# A minibinder against a putative addiction module antidote protein

The target is a putative addiction module antidote protein from Chloroflexota.

Target sequence: MELKKFDVIDFLDSDEALVEYLNAALAENDPKYFAKALGNVARAKGMSSVSEVSGVGRQSLYRALSEEGNPRIDTLFKILEALNVRLAVTASG

Starting binder sequence: QPSAPELVDLVVREDPGISEDEAVEIVAQIVIENNPGKFSPADKRTLIKLIRFKYRKTRAEIAAQ

Predicted complex (target, then binder):
Amino acid sequence: MELKKFDVIDFLDSDEALVEYLNAALAENDPKYFAKALGNVARAKGMSSVSEVSGVGRQSLYRALSEEGNPRIDTLFKILEALNVRLAVTASG
Amino acid sequence: QPSAPELVDLVVREDPGISEDEAVEIVAQIVIENNPGKFSPADKRTLIKLIRFKYRKTRAEIAAQ
Repeated sequence: MELKKFDVIDFLDSDEALVEYLNAALAENDPKYFAKALGNVARAKGMSSVSEVSGVGRQSLYRALSEEGNPRIDTLFKILEALNVRLAVTASG
Repeated sequence: QPSAPELVDLVVREDPGISEDEAVEIVAQIVIENNPGKFSPADKRTLIKLIRFKYRKTRAEIAAQ
């Protein structure tokens, strides 16, 4: 069987899948990786919609959510709120 | 094209003694091999967790029918 190319967005077909993906990415403990993961979720939801709801300009959003991005904490929280998710803190192992 | 849970089921059917975790890892590896150069080691770990979640959810939905 020949498979089509996969994009991680293809796996993000429910709110629960988005949360599982973000939690898995957060567990990598890598800010750039987490920013990339948020970018994948934002693309799945629609970058225009995320920009409008968060109040973060589209160019700023693309830049913040790239592998080179380092958004300020307040920008991060605006994006998370637009995605209807919250961060939770767990003990590191 | 089959979904990730359908691929896990296919692997289990082809190897009935395989564990869920082993089957999930095989599916993750198939996805990675079909997308050369696109997935980092962190992506593989994340994909395994995501595929496992989706598979368990599908199994739970079927069991509730």

Every structure here is a computed model of target and binder, and every outcome is a prediction rather than a measurement.

## The binder's third helix and N-terminus

Round 1 tries Ile48Val on the starting design, our initial reference: no predicted change in binding. Neither side chain at this position in the binder's third helix keeps a steady contact with the target, so the lost methyl group probably matters little. The reference keeps Ile48.

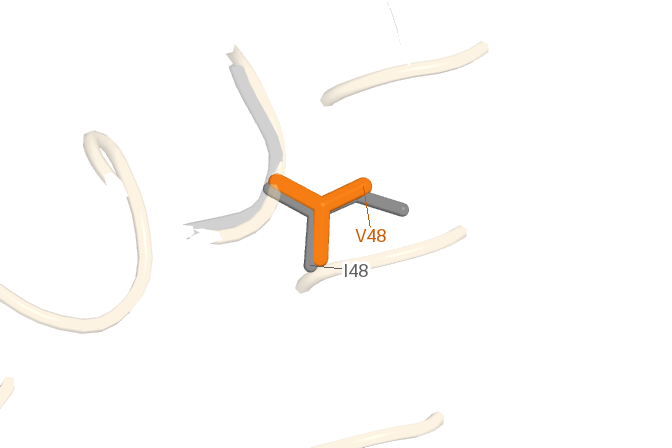
Ile48Val, with no target residue near enough to draw; close-ups show the old side chain in gray, the new in orange and target residues in blue. The close-ups each come from a single predicted structure, whose polar contacts are dashed; the text goes by what most predictions agree on, which may be fewer bonds.

In round 2, as a result of Gln1Asn, the binder is predicted to gain affinity. Its N-terminal Gln1 rests against target Lys4 and Phe6 and hydrogen-bonds to the Lys4 backbone. Asparagine, the same amide on a shorter stem, preserves all this and also meets target Leu3, which may explain the gain. This design becomes the reference.

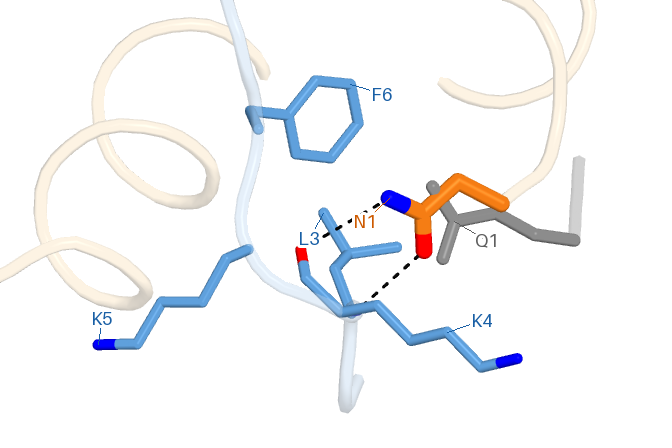
Gln1Asn with target Leu3, Lys4, Lys5 and Phe6.

For round 3, our model suggests that Arg45His greatly hinders recognition of the target. Arg45, in the binder's third helix, forms a salt bridge with target Glu28. Histidine still touches and hydrogen-bonds to that glutamate, but it is mostly uncharged at neutral pH, so losing the charge pairing is the likely cost. Arg45 stays.

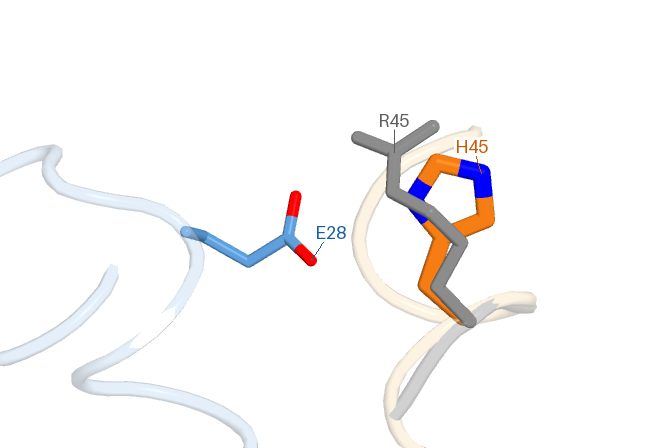
Arg45His with target Glu28.

Round 4 brings Ser3Thr/Ala23Leu/Ala42Ser: a much better binder, by prediction. In the binder's third helix, Ser42 keeps alanine's contacts with target Glu28 and Tyr33 and adds a hydrogen bond to Glu28. Binder Thr3 lies against target Lys4 and Asp10, where serine had no lasting contact, while position 23 in the second helix stays off the interface.

The binder's N-terminus also resettles. Asn1 leaves target Lys4 and Phe6 for Glu2, Pro2 makes a backbone-to-backbone hydrogen bond with target Lys4, and Ala4 meets target Phe6. This round alone cannot divide the credit, and all three mutations enter the reference.

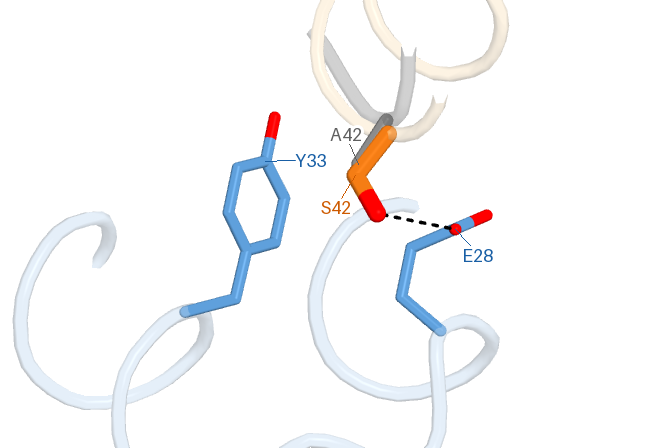
Ala42Ser with target Glu28 and Tyr33.

## Around the target's aromatic residues

In round 5, as a result of Thr46Asp, much of the predicted affinity is lost. Thr46, in the binder's third helix, leans on target Tyr21 and hydrogen-bonds to Tyr33. Aspartate reaches more of the target, touching Val8, hydrogen-bonding to Tyr21, Tyr33 and Asn40, and forming a salt bridge with Lys36. Meanwhile, binder Ser42 trades its hydrogen bonds with target Glu28 and Tyr33 for others with Lys36 and Glu67. Stripping water from a charge among aromatic rings, and disturbing Ser42, may cost more than the new bonds repay. Thr46 stays.

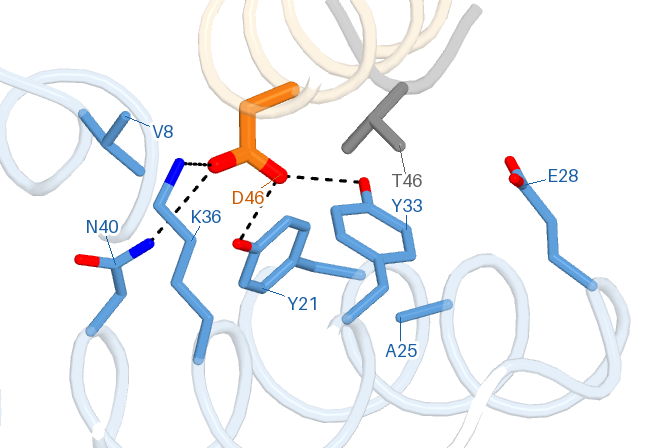
Thr46Asp with target residues including Val8, Tyr21, Tyr33, Lys36 and Asn40.

For round 6, our model suggests that Asn35Asp has little effect on recognition. In the loop after the binder's second helix, aspartate retains asparagine's hydrogen bond to the backbone of target Phe6 but no longer nestles against that residue. The hydrogen bond may be the more useful interaction. The reference keeps Asn35.

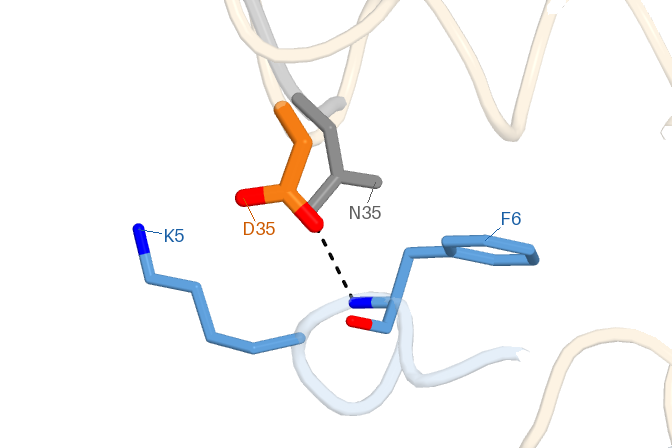
Asn35Asp with target Lys5 and Phe6.

Round 7 brings Pro5Ile/Leu7Phe/Leu47Phe: a worse binder in the prediction. The partners of the binder's first helix are unchanged, with position 5 on target Asp10 and Phe11 and position 7 on target Met1 and Leu3. In its third helix, Leu47 touches target Phe6 and Phe11, whereas Phe47 reaches only Phe6.

Binder Thr46 gains packing against target Ala24 and Tyr33, but binder Asn34 stops resting on target Leu3, and binder Asn35 loses its hold on target Phe6. The bulkier rings may crowd the interface, though no single mutation can be blamed. None is kept.

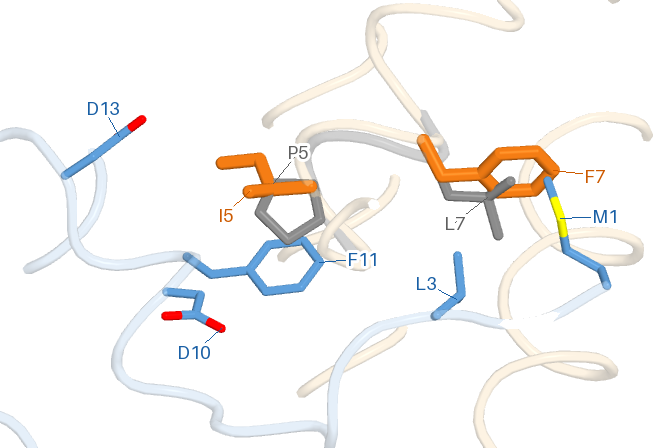
Pro5Ile and Leu7Phe with target Met1, Leu3, Asp10, Phe11 and Asp13.

In round 8, as a result of Asn1Tyr, predicted affinity is neither gained nor lost. Tyrosine keeps the binder's tip against target Glu2 and Leu3 and adds a hydrogen bond to Glu2. Near the chain ends, where water competes freely, such a bond may be worth little. Asn1 stays.

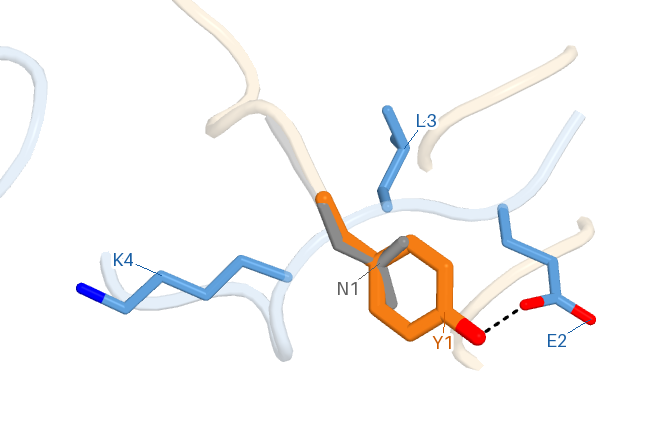
Asn1Tyr with target Glu2, Leu3 and Lys4.

For round 9, our model suggests that Thr46Val leaves recognition about the same. Valine has threonine's shape, with a methyl in place of the hydroxyl. It gives up the hydrogen bond to target Tyr33, and binder Ser42 loses its backbone bond to that tyrosine too. In exchange, valine's packing extends from target Tyr21 to Ala24 and Tyr33, which plausibly compensates. The reference keeps Thr46.

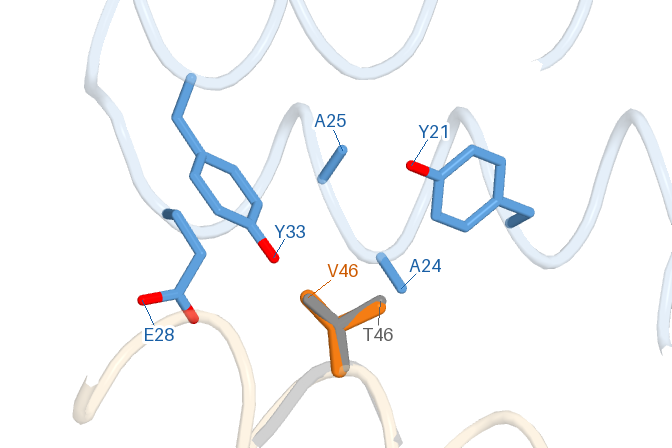
Thr46Val with target Tyr21, Ala24, Ala25, Glu28 and Tyr33.

## The target's N-terminal segment and helical face

Round 10 tries Thr3Arg: no expected change in binding. Like threonine, arginine in the binder's N-terminal loop lies against target Lys4 and Asp10. No salt bridge to Asp10 appears, so the added charge seems to go unused. Thr3 stays.

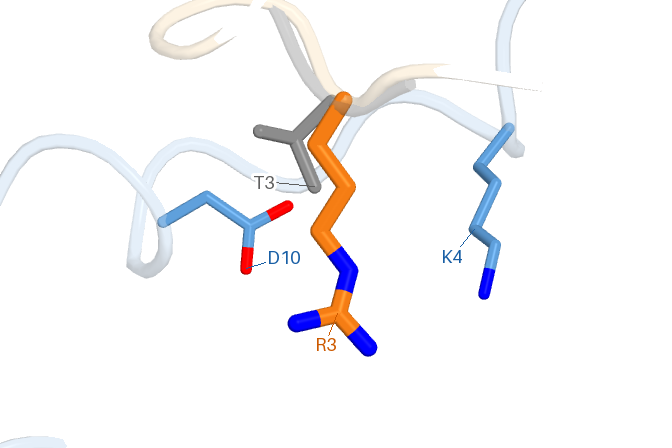
Thr3Arg with target Lys4 and Asp10.

In round 11, as a result of Leu10Met, computed affinity neither rises nor falls appreciably. Leu10, in the binder's first helix, only grazes target Met1, and the more flexible methionine does the same. The position appears peripheral, and the mutation is set aside.

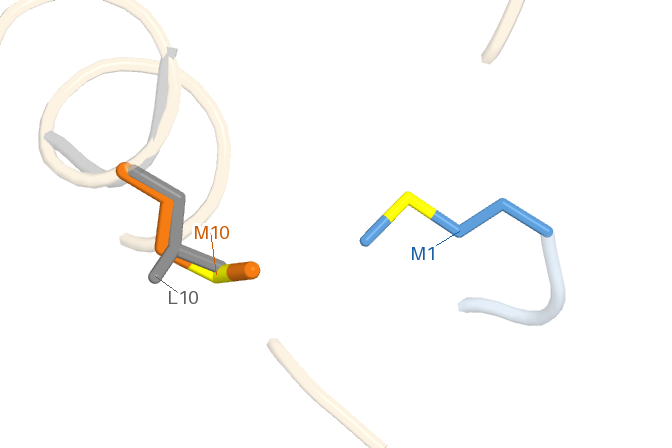
Leu10Met with target Met1.

For round 12, our model suggests that Asn1Ser/Thr46Val/Lys57Glu hardly affects recognition. Binder Ser1 keeps target Leu3 but lets go of Glu2, and binder Val46 again exchanges hydrogen bonding for packing. Farther along the third helix, Glu57 loses lysine's salt bridge with target Glu16 and puts a negative charge near target Asp13. That looks unfavorable, but water may screen charges at this edge, or the mutations may offset one another. The reference is unchanged.

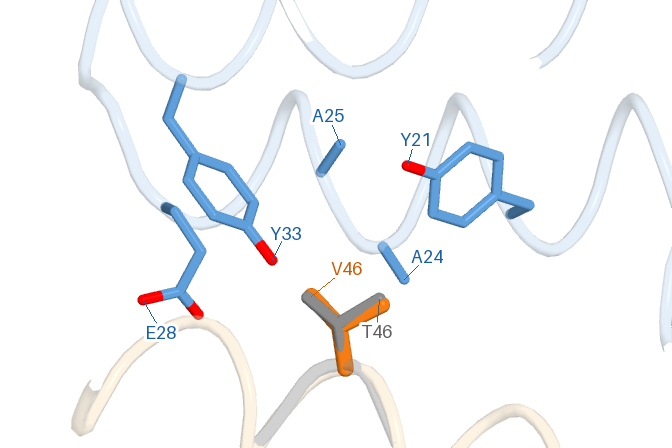
Thr46Val, from the combination, with target Tyr21, Ala24, Ala25, Glu28 and Tyr33.

Round 13 takes Asn1Ser alone: no modeled change in binding. The smaller serine again holds target Leu3 without Glu2, suggesting that the Glu2 contact is dispensable. With Asn1Ser and Thr46Val each about neutral alone, the charge reversal in round 12 was probably near neutral too. Asn1 stays.

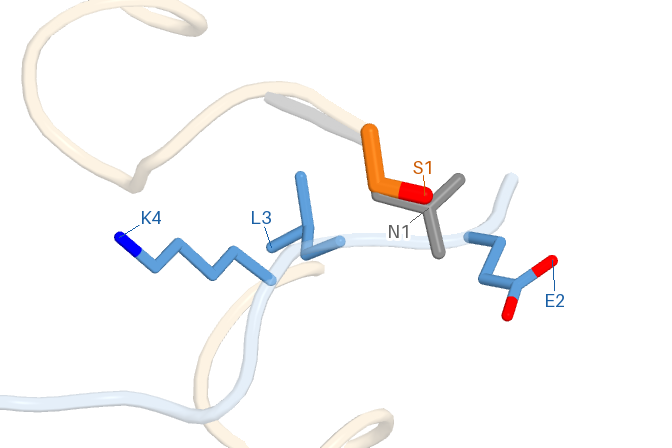
Asn1Ser with target Glu2, Leu3 and Lys4.

In round 14, as a result of Leu50Ile, affinity is predicted to hold steady. Both isomers reach from the binder's third helix to target Phe11 and Tyr21, although with isoleucine the nearby binder Leu47 slips off Phe11. This aromatic patch seems to accept either branching pattern. The reference keeps Leu50.

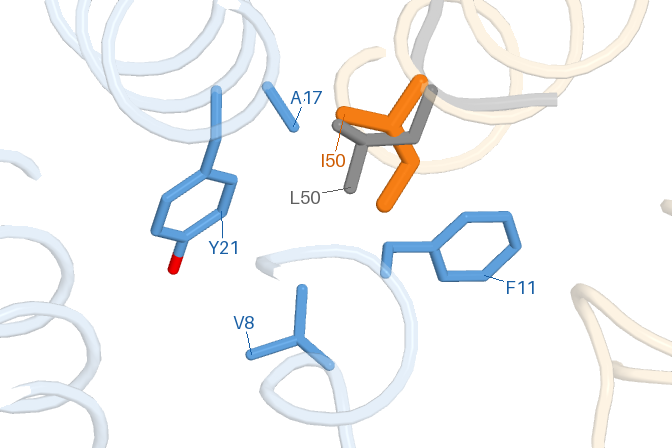
Leu50Ile with target Val8, Phe11, Ala17 and Tyr21.

## The binder's loops and the rim of the interface

For round 15, our model suggests that Asn1His/Pro5Ile/Phe39Tyr strongly hinders recognition. Binder His1 touches target Lys4 as well as Glu2 and Leu3. Binder Ile5 keeps target Phe11 but loses Asp10, and Tyr39, in the loop before the third helix, rests on target Phe6 as phenylalanine did.

Binder Lys54 gains a salt bridge with target Asp13, but binder Thr3, Ala4 and Asn34 lose their packing against target Asp10, Phe6 and Leu3, respectively. Pro5Ile also appeared in round 7, so proline's rigid ring may help position the binder's N-terminus, though neither round isolates it. All three mutations are dropped.

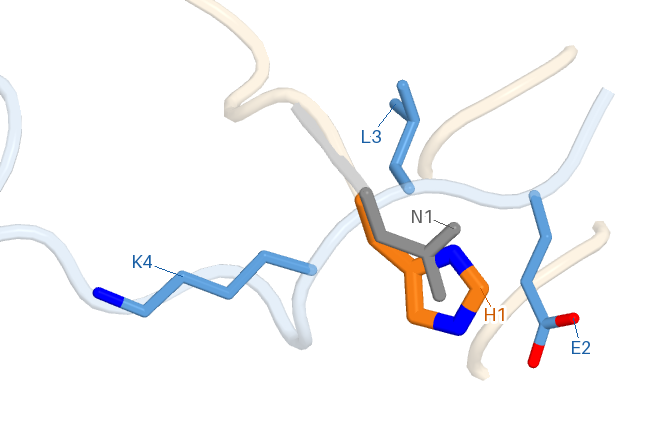
Asn1His with target Glu2, Leu3 and Lys4.

Round 16 tries Leu10Val: no predicted change in binding. The shorter valine loses even leucine's faint touch on target Met1, supporting the idea that this binder position contributes little. Leu10 stays.

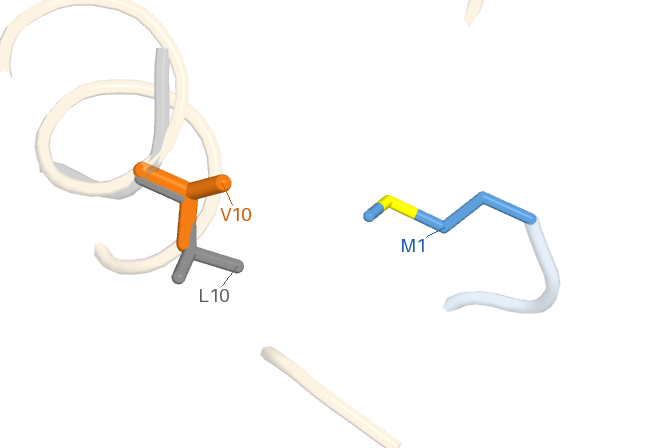
Leu10Val with target Met1.

In round 17, as a result of Asn1Ile/Thr46Val/Arg59Gln, modeled affinity is neither gained nor lost. Binder Ile1 holds target Leu3 while swapping Glu2 for Lys4. Binder Val46 again fits against target Tyr21, Ala24 and Tyr33 at the expense of hydrogen bonds to Tyr33. Position 59, late in the third helix, has no lasting target contact in either form. These look like even trades, and none is carried forward.

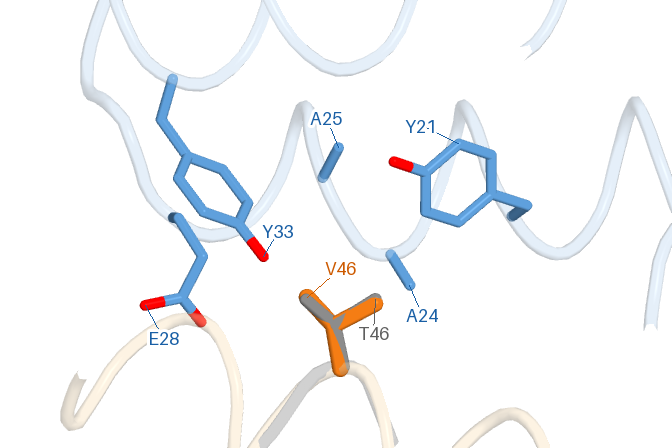
Thr46Val, from this round, with target Tyr21, Ala24, Ala25, Glu28 and Tyr33.

For round 18, our model suggests that Leu10Arg/Pro41Glu/Lys57Gln does not appreciably affect recognition. Binder Arg10 leaves target Met1, position 41 in the third helix remains out of contact, and binder Asn34 loses its packing against target Leu3. Binder Gln57 forfeits the salt bridge to target Glu16 and merely brushes Asp13 and Ser14. As in round 12, that bridge appears expendable. The reference stands.

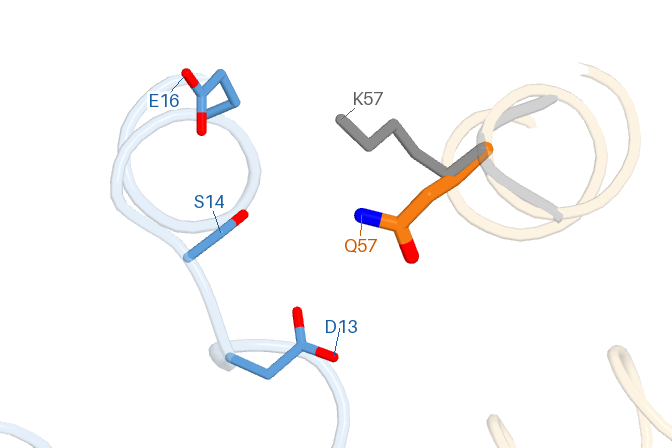
Lys57Gln with target Asp13, Ser14 and Glu16.

Round 19 tries Thr3Ser: no computed change in binding. Without threonine's methyl, binder Ser3 touches target Asp10 but not Lys4, and binder Lys38 no longer sits near the like charge of target Lys5. Because this mutation undoes part of round 4, that gain probably does not depend on Thr3. Ala42Ser, at the interface, is the likelier source, though it is never separated from Ala23Leu. The reference keeps Thr3.

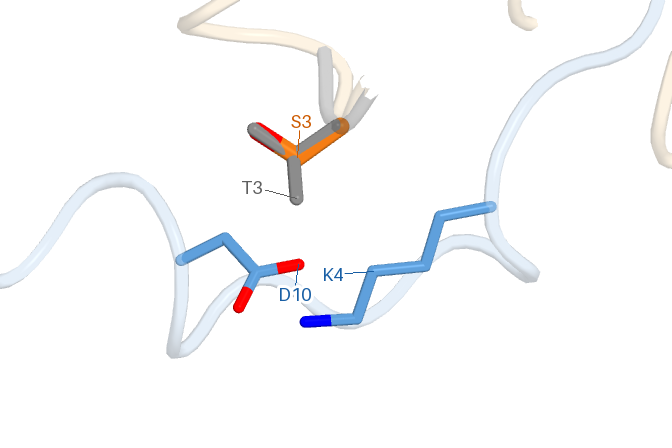
Thr3Ser with target Lys4 and Asp10.

## The interface as a whole

The best design is the reference from round 4. It carries Gln1Asn/Ser3Thr/Ala23Leu/Ala42Ser, has a confidently modeled interface, and is predicted to bind far better than the starting design.

Final binder sequence: NPTAPELVDLVVREDPGISEDELVEIVAQIVIENNPGKFSPSDKRTLIKLIRFKYRKTRAEIAAQ

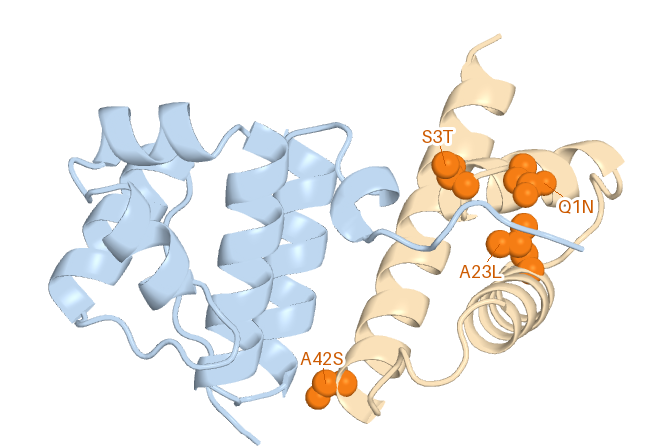
The final complex, with the target in pale blue, the binder in pale orange and side chains that differ from the start as orange spheres.

The predictions favor a binder that meets target Glu28 and Tyr33 with a polar cluster: a positively charged arginine at position 45 and, probably, a small hydrogen-bonding serine at 42. Binder Asp43, never varied, joins in by bonding to target Tyr33 and Lys36. Beside this cluster, they favor a compact, uncharged threonine or valine at 46, then aliphatic side chains against target Phe6, Phe11 and Tyr21, with leucine at 47 and leucine or isoleucine at 50.

Along the target's N-terminal segment, the favored designs form hydrogen bonds to its backbone from binder positions 2, 34 and 35, retain binder Pro5, and touch target Leu3 with position 1, where several side chains serve. Binder positions 3, 10 and 57 appear tolerant. The predictions argue against histidine at 45 and aspartate at 46 and, less certainly, against replacing Pro5 while adding aromatic bulk around target Leu3 and Phe6.